Designing a minibinder for a Coptis chinensis RNase H type-1 domain protein

This site on the RNase H type-1 domain-containing protein from Coptis chinensis asks a binder to cover exposed aromatic and aliphatic side chains while also satisfying nearby lysines, hydroxyls and backbone groups. Burying the first kind is generally favorable, but burying the second costs hydrogen bonds to water unless the binder replaces them.

Target sequence: MQMVPSPSPGYMKANCDESKKGNPGPFGIGATFRDDERRIRLVMEKKIGVNTNYLAEVLAILEALEVALEREWVNILIESDSSAAIKVFGTGKLPWWLTQSWENIKGKVVNCIFTTTWREANFSTDLAANKATTMPSTQTYLFEGRPAWIFKWESPHLAYF

Starting binder, with two helices facing the target: NKEEELRRLKLEYAMALSAYSVVKEIYMEDKGEMSEREAEDHLRVLREISENMRRILRQIREVLEA

Structure prediction before any mutation:
Amino acid sequence: MQMVPSPSPGYMKANCDESKKGNPGPFGIGATFRDDERRIRLVMEKKIGVNTNYLAEVLAILEALEVALEREWVNILIESDSSAAIKVFGTGKLPWWLTQSWENIKGKVVNCIFTTTWREANFSTDLAANKATTMPSTQTYLFEGRPAWIFKWESPHLAYF
Amino acid sequence: NKEEELRRLKLEYAMALSAYSVVKEIYMEDKGEMSEREAEDHLRVLREISENMRRILRQIREVLEA
């Protein structure tokens, strides 16, 4: 069963992922935001430099939270296929250069839930992260609603796994 | 320049070491409660960061020998 579950009522769900192009190579990070009716509201893409998978996933989560807060989505469910990254946020023990960003987010979010998910349930976000690795700049790109390039993943989701 | 490159690499190493220490602490404290998947993920992450730290040390050595 590979359906993307609906978020809890009143929550925005952000699926986060990272991808790299080459080895070594630049990482891309991405997040897909779905409302409680499973509609895609926003897709985030950002190219980041050479990194580790772990740090890229931690950054994907932090950036998704910052984007959510800019949209006033203060009740957030974060899903990631990295249990190590999820655990870092659950414990609040972050690498020192990230602690200020996390403290700022904690001061603004009302409810935040961190969960792990299976990689197969994160395909749309994987596409976003992979696309980000080829972007011409490192700025954050935001796509309102459903971009055309992920349409087939939503309509026949049982088939694309 | 050589000195600026060394400073950048040393900072990069310190950042990687901080990430390694955080993940190791969590793993050592929680491994008895982790699923096999969670434990394997944490160990993979530790190996990944360790490999990156070794890469940075090699780059530092290359700058010093240039």

All structures and mutation effects here come from computation, not measurement. Mutations are always in the binder, and each variant is made from and compared with the working design, the best so far.

The first variant is Val22Asp + Val45Phe + Ile49Gln + Asn52Ser. Val22 rests on target Lys93, Leu94 and Pro95, Val45 on Tyr54 and Ala84, Ile49 on Tyr54, and Asn52 on Thr52. Predicted affinity decreases sharply, and no reliable complex emerges. A charge against nonpolar surface or crowding by phenylalanine could be responsible, but the mutations cannot be separated.

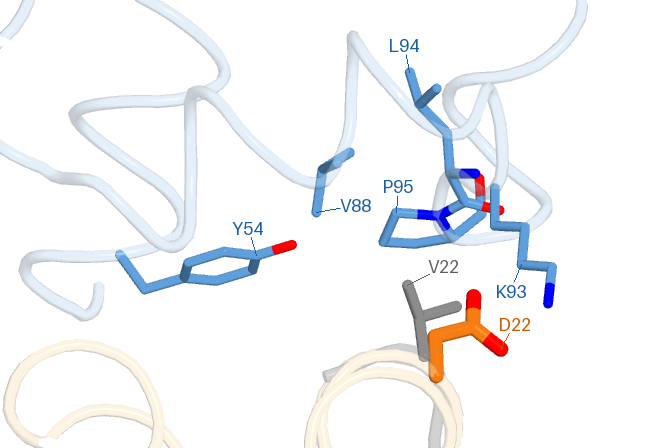
Val22Asp laid onto the earlier pose near target Lys93, Leu94 and Pro95, with the old side chain gray, the new one orange and target residues blue. The close-ups each come from a single predicted structure, whose polar contacts are dashed; the text counts only contacts that most of the models share.

In Ala19Val + Glu48Thr, the alanine only grazes target Tyr54 and Pro95, while the glutamate lies against Thr52 and Asn53 and hydrogen bonds to the backbone of Asn53 and Tyr54. The calculation strongly disfavors the pair and finds no dependable pose. Threonine may be too short for those bonds, and both replacements are beta-branched, which helices tolerate poorly.

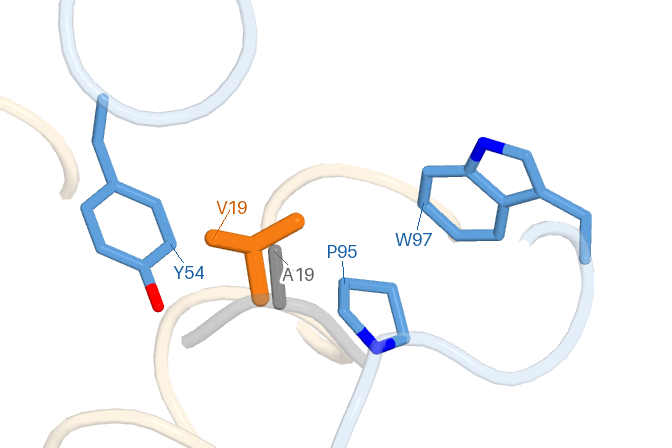
Ala19Val with target Tyr54, Pro95 and Trp97.

Glu48Lys changes that same backbone-binding glutamate alone. This is a poorer predicted binder. The lysine finds no stable partner, and binder Arg37 loses its bond to the target's Thr117 backbone. A likely reason is that an ammonium group cannot accept hydrogen bonds as a carboxylate does.

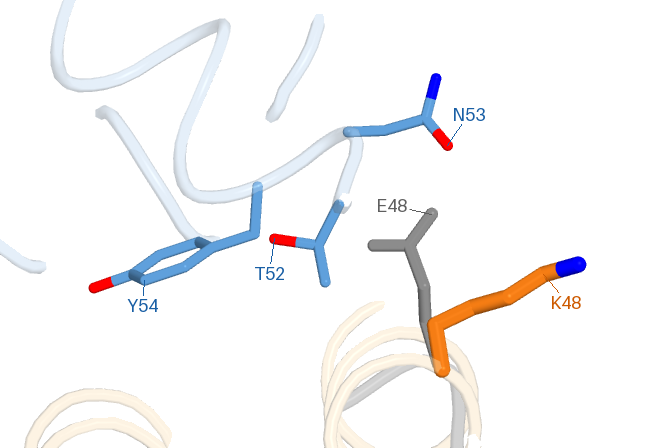
Glu48Lys with target Thr52, Asn53 and Tyr54.

Asn52Phe replaces a helix 2 residue that touches only target Thr52. Predicted affinity increases, and this becomes the working design. The ring spreads over target Val50, Asn51 and Thr52, and its broader coverage of that loop probably explains the gain. Binder Glu48 also gains a bond to target Asn53, while Arg37 loses its bond to Thr117.

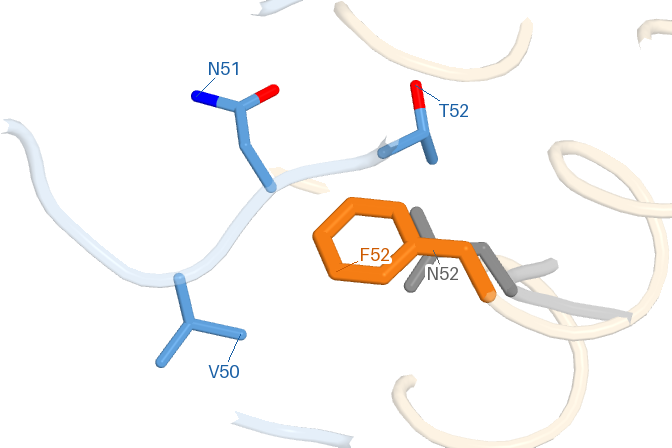
Asn52Phe with target Val50, Asn51 and Thr52.

Next comes Glu29Gln + His42Ser + Ile49Trp + Phe52Leu. Glu29 forms a salt bridge with target Lys93, His42 meets Ala84 and Lys87, Ile49 meets Tyr54, and Phe52 covers the Val50 loop. The variant is predicted to bind much more weakly. Trp49 reaches target Thr52, Tyr54 and Leu55, but Gln29 and Ser42 disengage and Leu52 keeps only Thr52. One larger side chain apparently cannot offset the scattered losses.

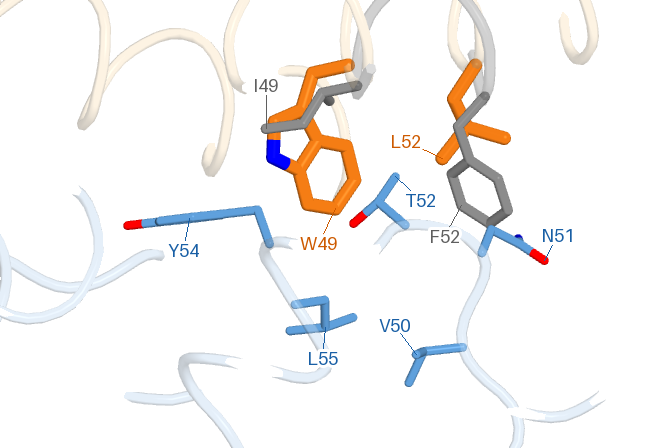
Ile49Trp and Phe52Leu with target Val50, Asn51, Thr52, Tyr54 and Leu55.

Ser18Asn + Glu29Gln + Arg37Ile + Glu38Lys involves both helices. Ser18 sits on target Pro95 and Trp96 and bonds to the Trp96 backbone, Glu29 pairs with Lys93, Arg37 leans on Trp118, and Glu38 brushes Ser83. The result is a far poorer predicted binder, with no trustworthy placement. Losing the salt bridge and enlarging the closely fitted serine are both plausible causes.

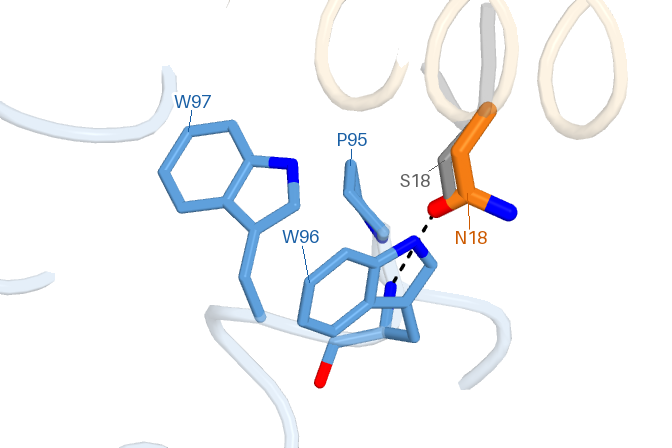
Ser18Asn with target Pro95, Trp96 and Trp97.

In Met15Trp + Val22Glu + Val45Leu + Glu48Ser, Met15 starts against target Trp96 and Trp97, Val22 against Lys93 through Pro95, and Val45 against Tyr54, with Glu48 bonded to Asn53. Predicted affinity decreases steeply, and the docking becomes uncertain. This second acid at position 22 suggests that charge suits the Leu94 and Pro95 surface badly, though neither acid is tested alone.

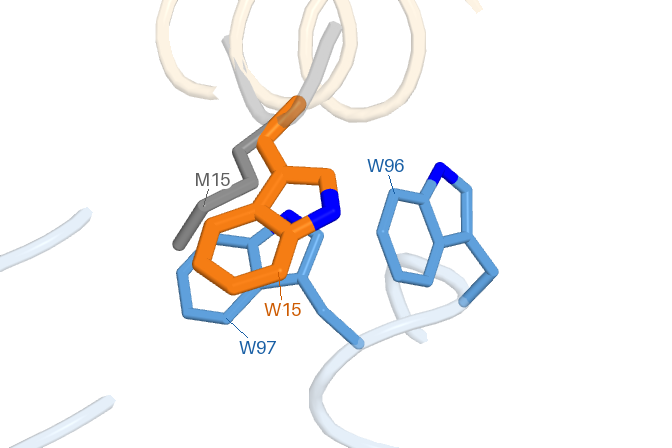
Met15Trp laid onto the earlier pose beside target Trp96 and Trp97.

Met15Gln + Ala19Gln alters neighboring turns of helix 1, where the methionine touches target Trp96 and Trp97 and the alanine touches Leu55 and Pro95. The calculation disfavors it. Gln19 bonds to target Thr52 and lies along Tyr54, Leu55 and Trp97, but Gln15 keeps only Trp97, and binder Ser18 loses its hold on Pro95 and Trp96. That loss may outweigh the new contacts.

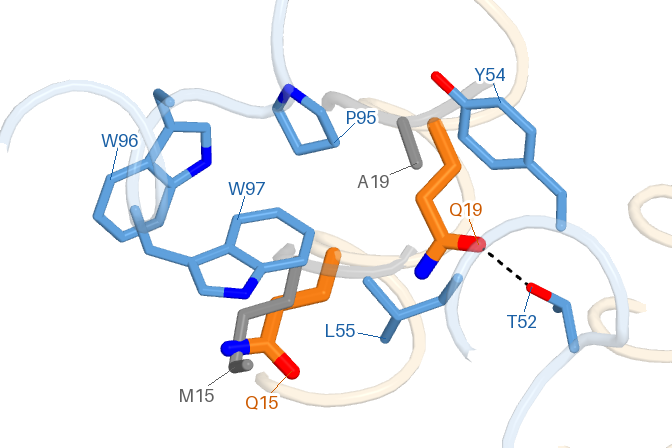
Ala19Gln and Met15Gln with target Thr52, Tyr54, Leu55, Pro95, Trp96 and Trp97.

The next variant is Ile26His + Asp30Trp + Val45Met + Glu48Met. Ile26 contacts target Lys87 and Val88, Asp30 pairs with Lys87, Val45 touches Tyr54, and Glu48 bonds to Asn53. Predicted affinity is essentially unchanged, so the working design stays. His26 bonds to target Thr91, Met45 moves to Glu57, Ala84 and Ala85, and Met48 finds Phe27, while the salt bridges to Lys87 and Lys93 disappear. Gains and losses seem to cancel, and Glu48 is replaceable in this setting.

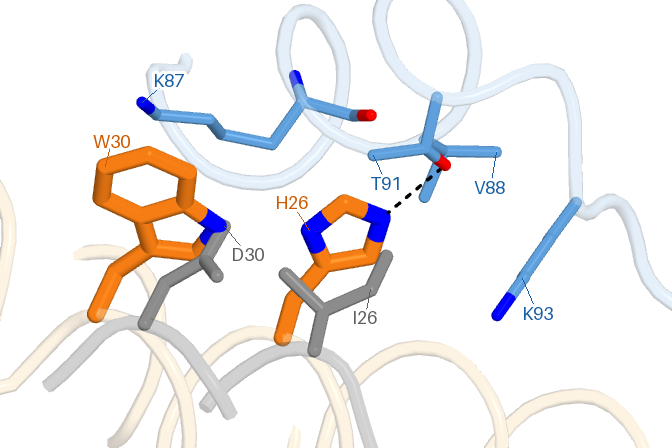
Ile26His and Asp30Trp with target Lys87, Val88, Thr91 and Lys93.

Glu38Asp shortens an acid that scarcely reaches target Ser83. The calculation rates it about level with the working design, and it is not kept. Asp38 does hydrogen bond to Ser83, but an exposed bond may be worth little more than the water it displaces.

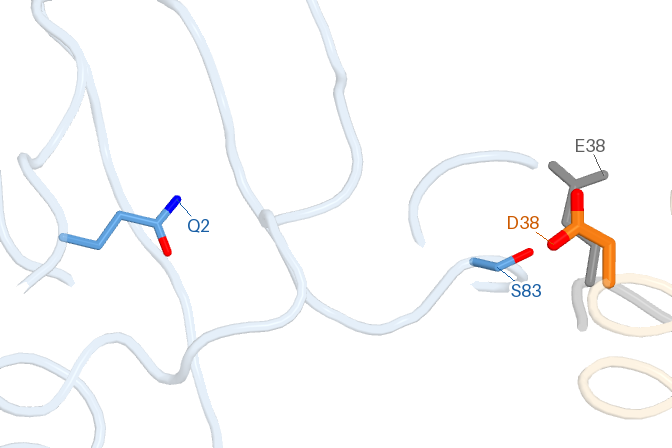
Glu38Asp with target Gln2 and Ser83.

Met15Gln + Val45Ala changes the methionine on target Trp96 and Trp97 and the valine on Tyr54. This is a better predicted binder and becomes the working design. Gln15 retains Trp97, including a backbone hydrogen bond, Ala45 still touches Tyr54, and binder Arg37 regains bonds to the target backbone at Asp81 and Thr117. Alanine may let helix 2 settle more comfortably, although neither mutation can be credited alone.

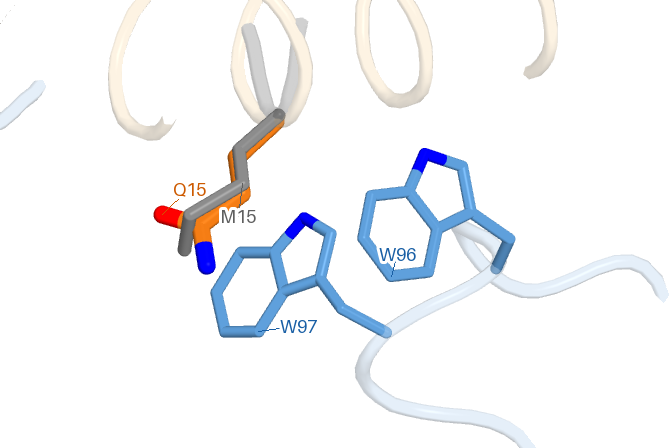
Met15Gln with target Trp96 and Trp97.

In Leu11Trp + Asp41Leu, the leucine sits at the fringe of target Trp96, and the aspartate bonds to both the side chain and backbone of Ser83. The pair is predicted to bind far more weakly. Trp11 makes no lasting contact, Leu41 only skims Ser83, and binder Arg37 loses target Asp81, Thr117 and Trp118. Leucine cannot replace the aspartate's bonds, which probably unsettles this polar end of the interface.

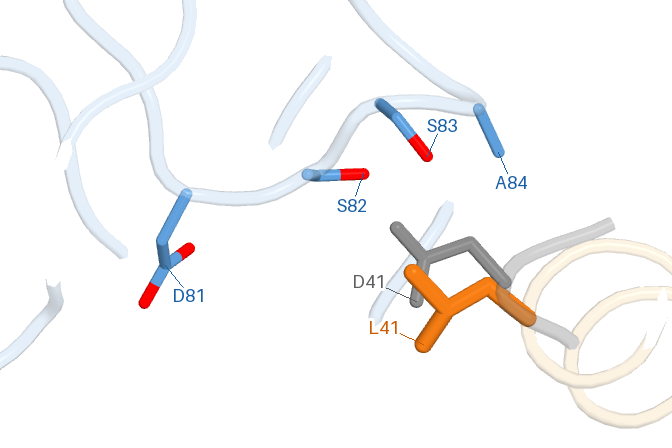
Asp41Leu with target Asp81, Ser82, Ser83 and Ala84.

Glu29Asp + Ala45Gly + Glu48Met + Phe52Ser changes the partners of target Lys93, Tyr54, Asn53 and the Val50 loop, respectively. The calculation heavily disfavors it, leaving no credible bound arrangement. Since Met48 was tolerated in another combination, suspicion falls more on the lost ring, the shorter acid or the helix-loosening glycine.

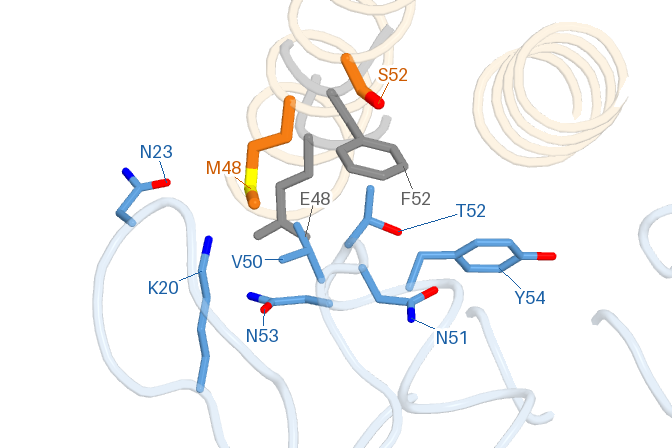
Glu48Met and Phe52Ser with target Val50, Asn51, Thr52, Asn53 and Tyr54.

Gln15Met + Phe52Asn restores starting residues where glutamine touches target Trp97 and phenylalanine spans Val50 through Thr52. Predicted affinity decreases. Met15 recovers target Trp96, but Asn52 reaches only Thr52. Together with the earlier single mutation, this supports the value of the ring at position 52.

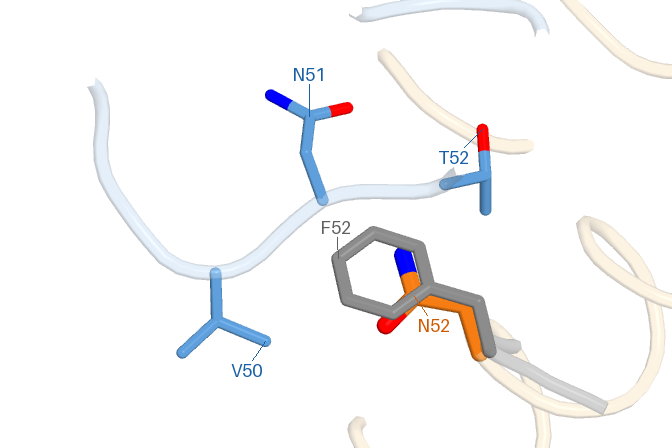
Phe52Asn with target Val50, Asn51 and Thr52.

In Ala19Glu + Val23Ala + Ala45Met + Phe52Tyr, the first three original residues all touch target Tyr54, Ala19 also touches Leu55, and Phe52 covers the Val50 loop. The variant is a much poorer predicted binder, without a convincing pose. Remodelling the tyrosine's surroundings while placing a charge there may be too disruptive, and the effect of Tyr52 itself remains unknown.

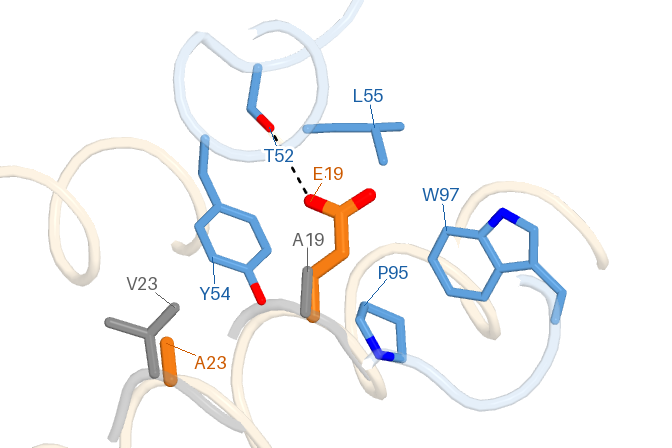
Ala19Glu and Val23Ala with target Thr52, Tyr54, Leu55, Pro95 and Trp97.

Ala14Ser + Ala19Gln + Ile26His + Glu38Asp follows. Ala14 is marginal to target Trp96, Ala19 touches Tyr54 and Leu55, Ile26 meets Lys87, Val88 and Thr91, and Glu38 grazes Ser83. It is predicted to bind more tightly and becomes the working design. Ser14 stays peripheral, but Gln19 bonds to target Thr52 while contacting Tyr54, Leu55, Pro95 and Trp97. His26 adds a bond to Thr91, and Asp38 one to Ser83. Unlike in the earlier Gln19 variant, binder Ser18 keeps its contacts. These three substitutions brought no net gain in their earlier settings, so the benefit probably depends on the combination.

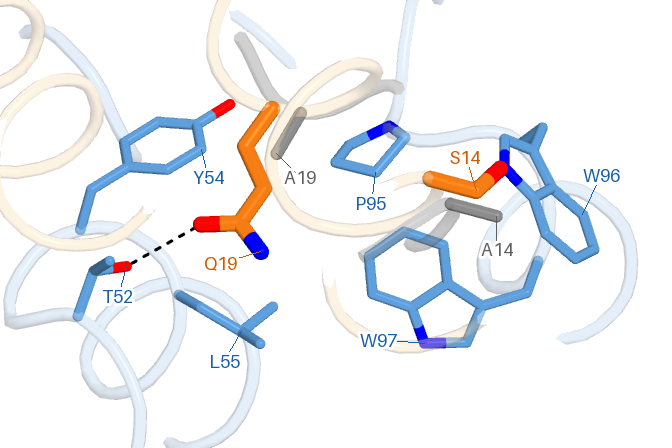
Ala19Gln and Ala14Ser with target Thr52, Tyr54, Leu55, Pro95, Trp96 and Trp97.

His26Trp + Glu48Asn replaces the histidine that touches target Lys87 and Val88 and bonds to Thr91, along with the glutamate against Asn53. Predicted affinity decreases greatly, and no well-defined complex forms. Tryptophan may be too bulky here, though the shorter, neutral Asn48 could also contribute.

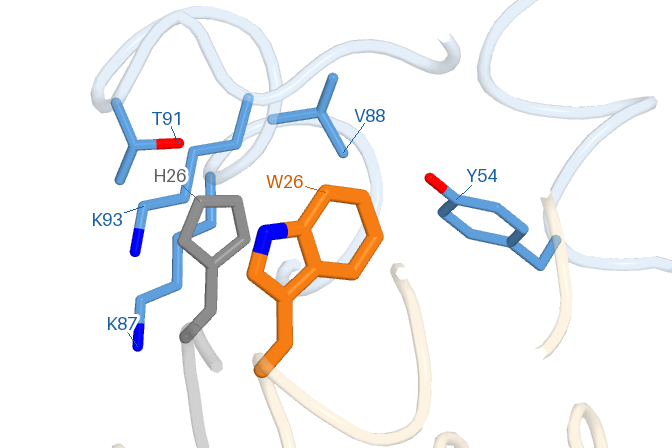
His26Trp with target Tyr54, Lys87, Val88, Thr91 and Lys93.

The best design overall carries Ala14Ser + Met15Gln + Ala19Gln + Ile26His + Glu38Asp + Val45Ala + Asn52Phe. It is a far better predicted binder than the start, with a confidently modelled interface.

Final sequence: NKEEELRRLKLEYSQALSQYSVVKEHYMEDKGEMSERDAEDHLRALREISEFMRRILRQIREVLEA

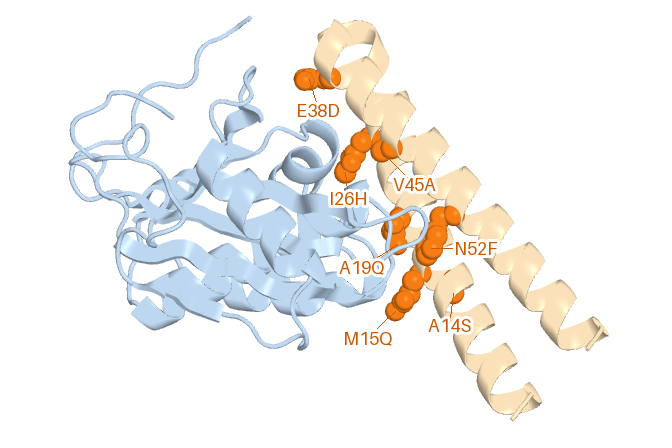
The final complex, with the target pale blue, the binder pale orange and side chains that differ from the start as orange spheres.

The predictions favor a binder that surrounds target Tyr54 with modest nonpolar side chains (Val23, Ala45, Ile49) and covers the Pro95 to Trp97 stretch with Leu11, Gln15, a small Ser18 and a nonpolar Val22. Phenylalanine at position 52, beside target Thr52, has the clearest individual support. In combination, the calculation also favors Gln19 and His26, which both cover surface and hydrogen bond to target threonines.

At the polar edges, the favored designs keep Glu25 and Glu29 facing target Lys93, Asp30 facing Lys87, Asp41 and an acid at 38 by Ser83, Arg37 at the Asp81 and Thr117 backbone, and Glu48 beside Asn53. The clearest thing to avoid is lysine at 48. On evidence from combined mutations only, the predictions also argue against acids at 19 or 22, tryptophan at 15 or 26, a nonpolar residue at 41 and glycine at 45.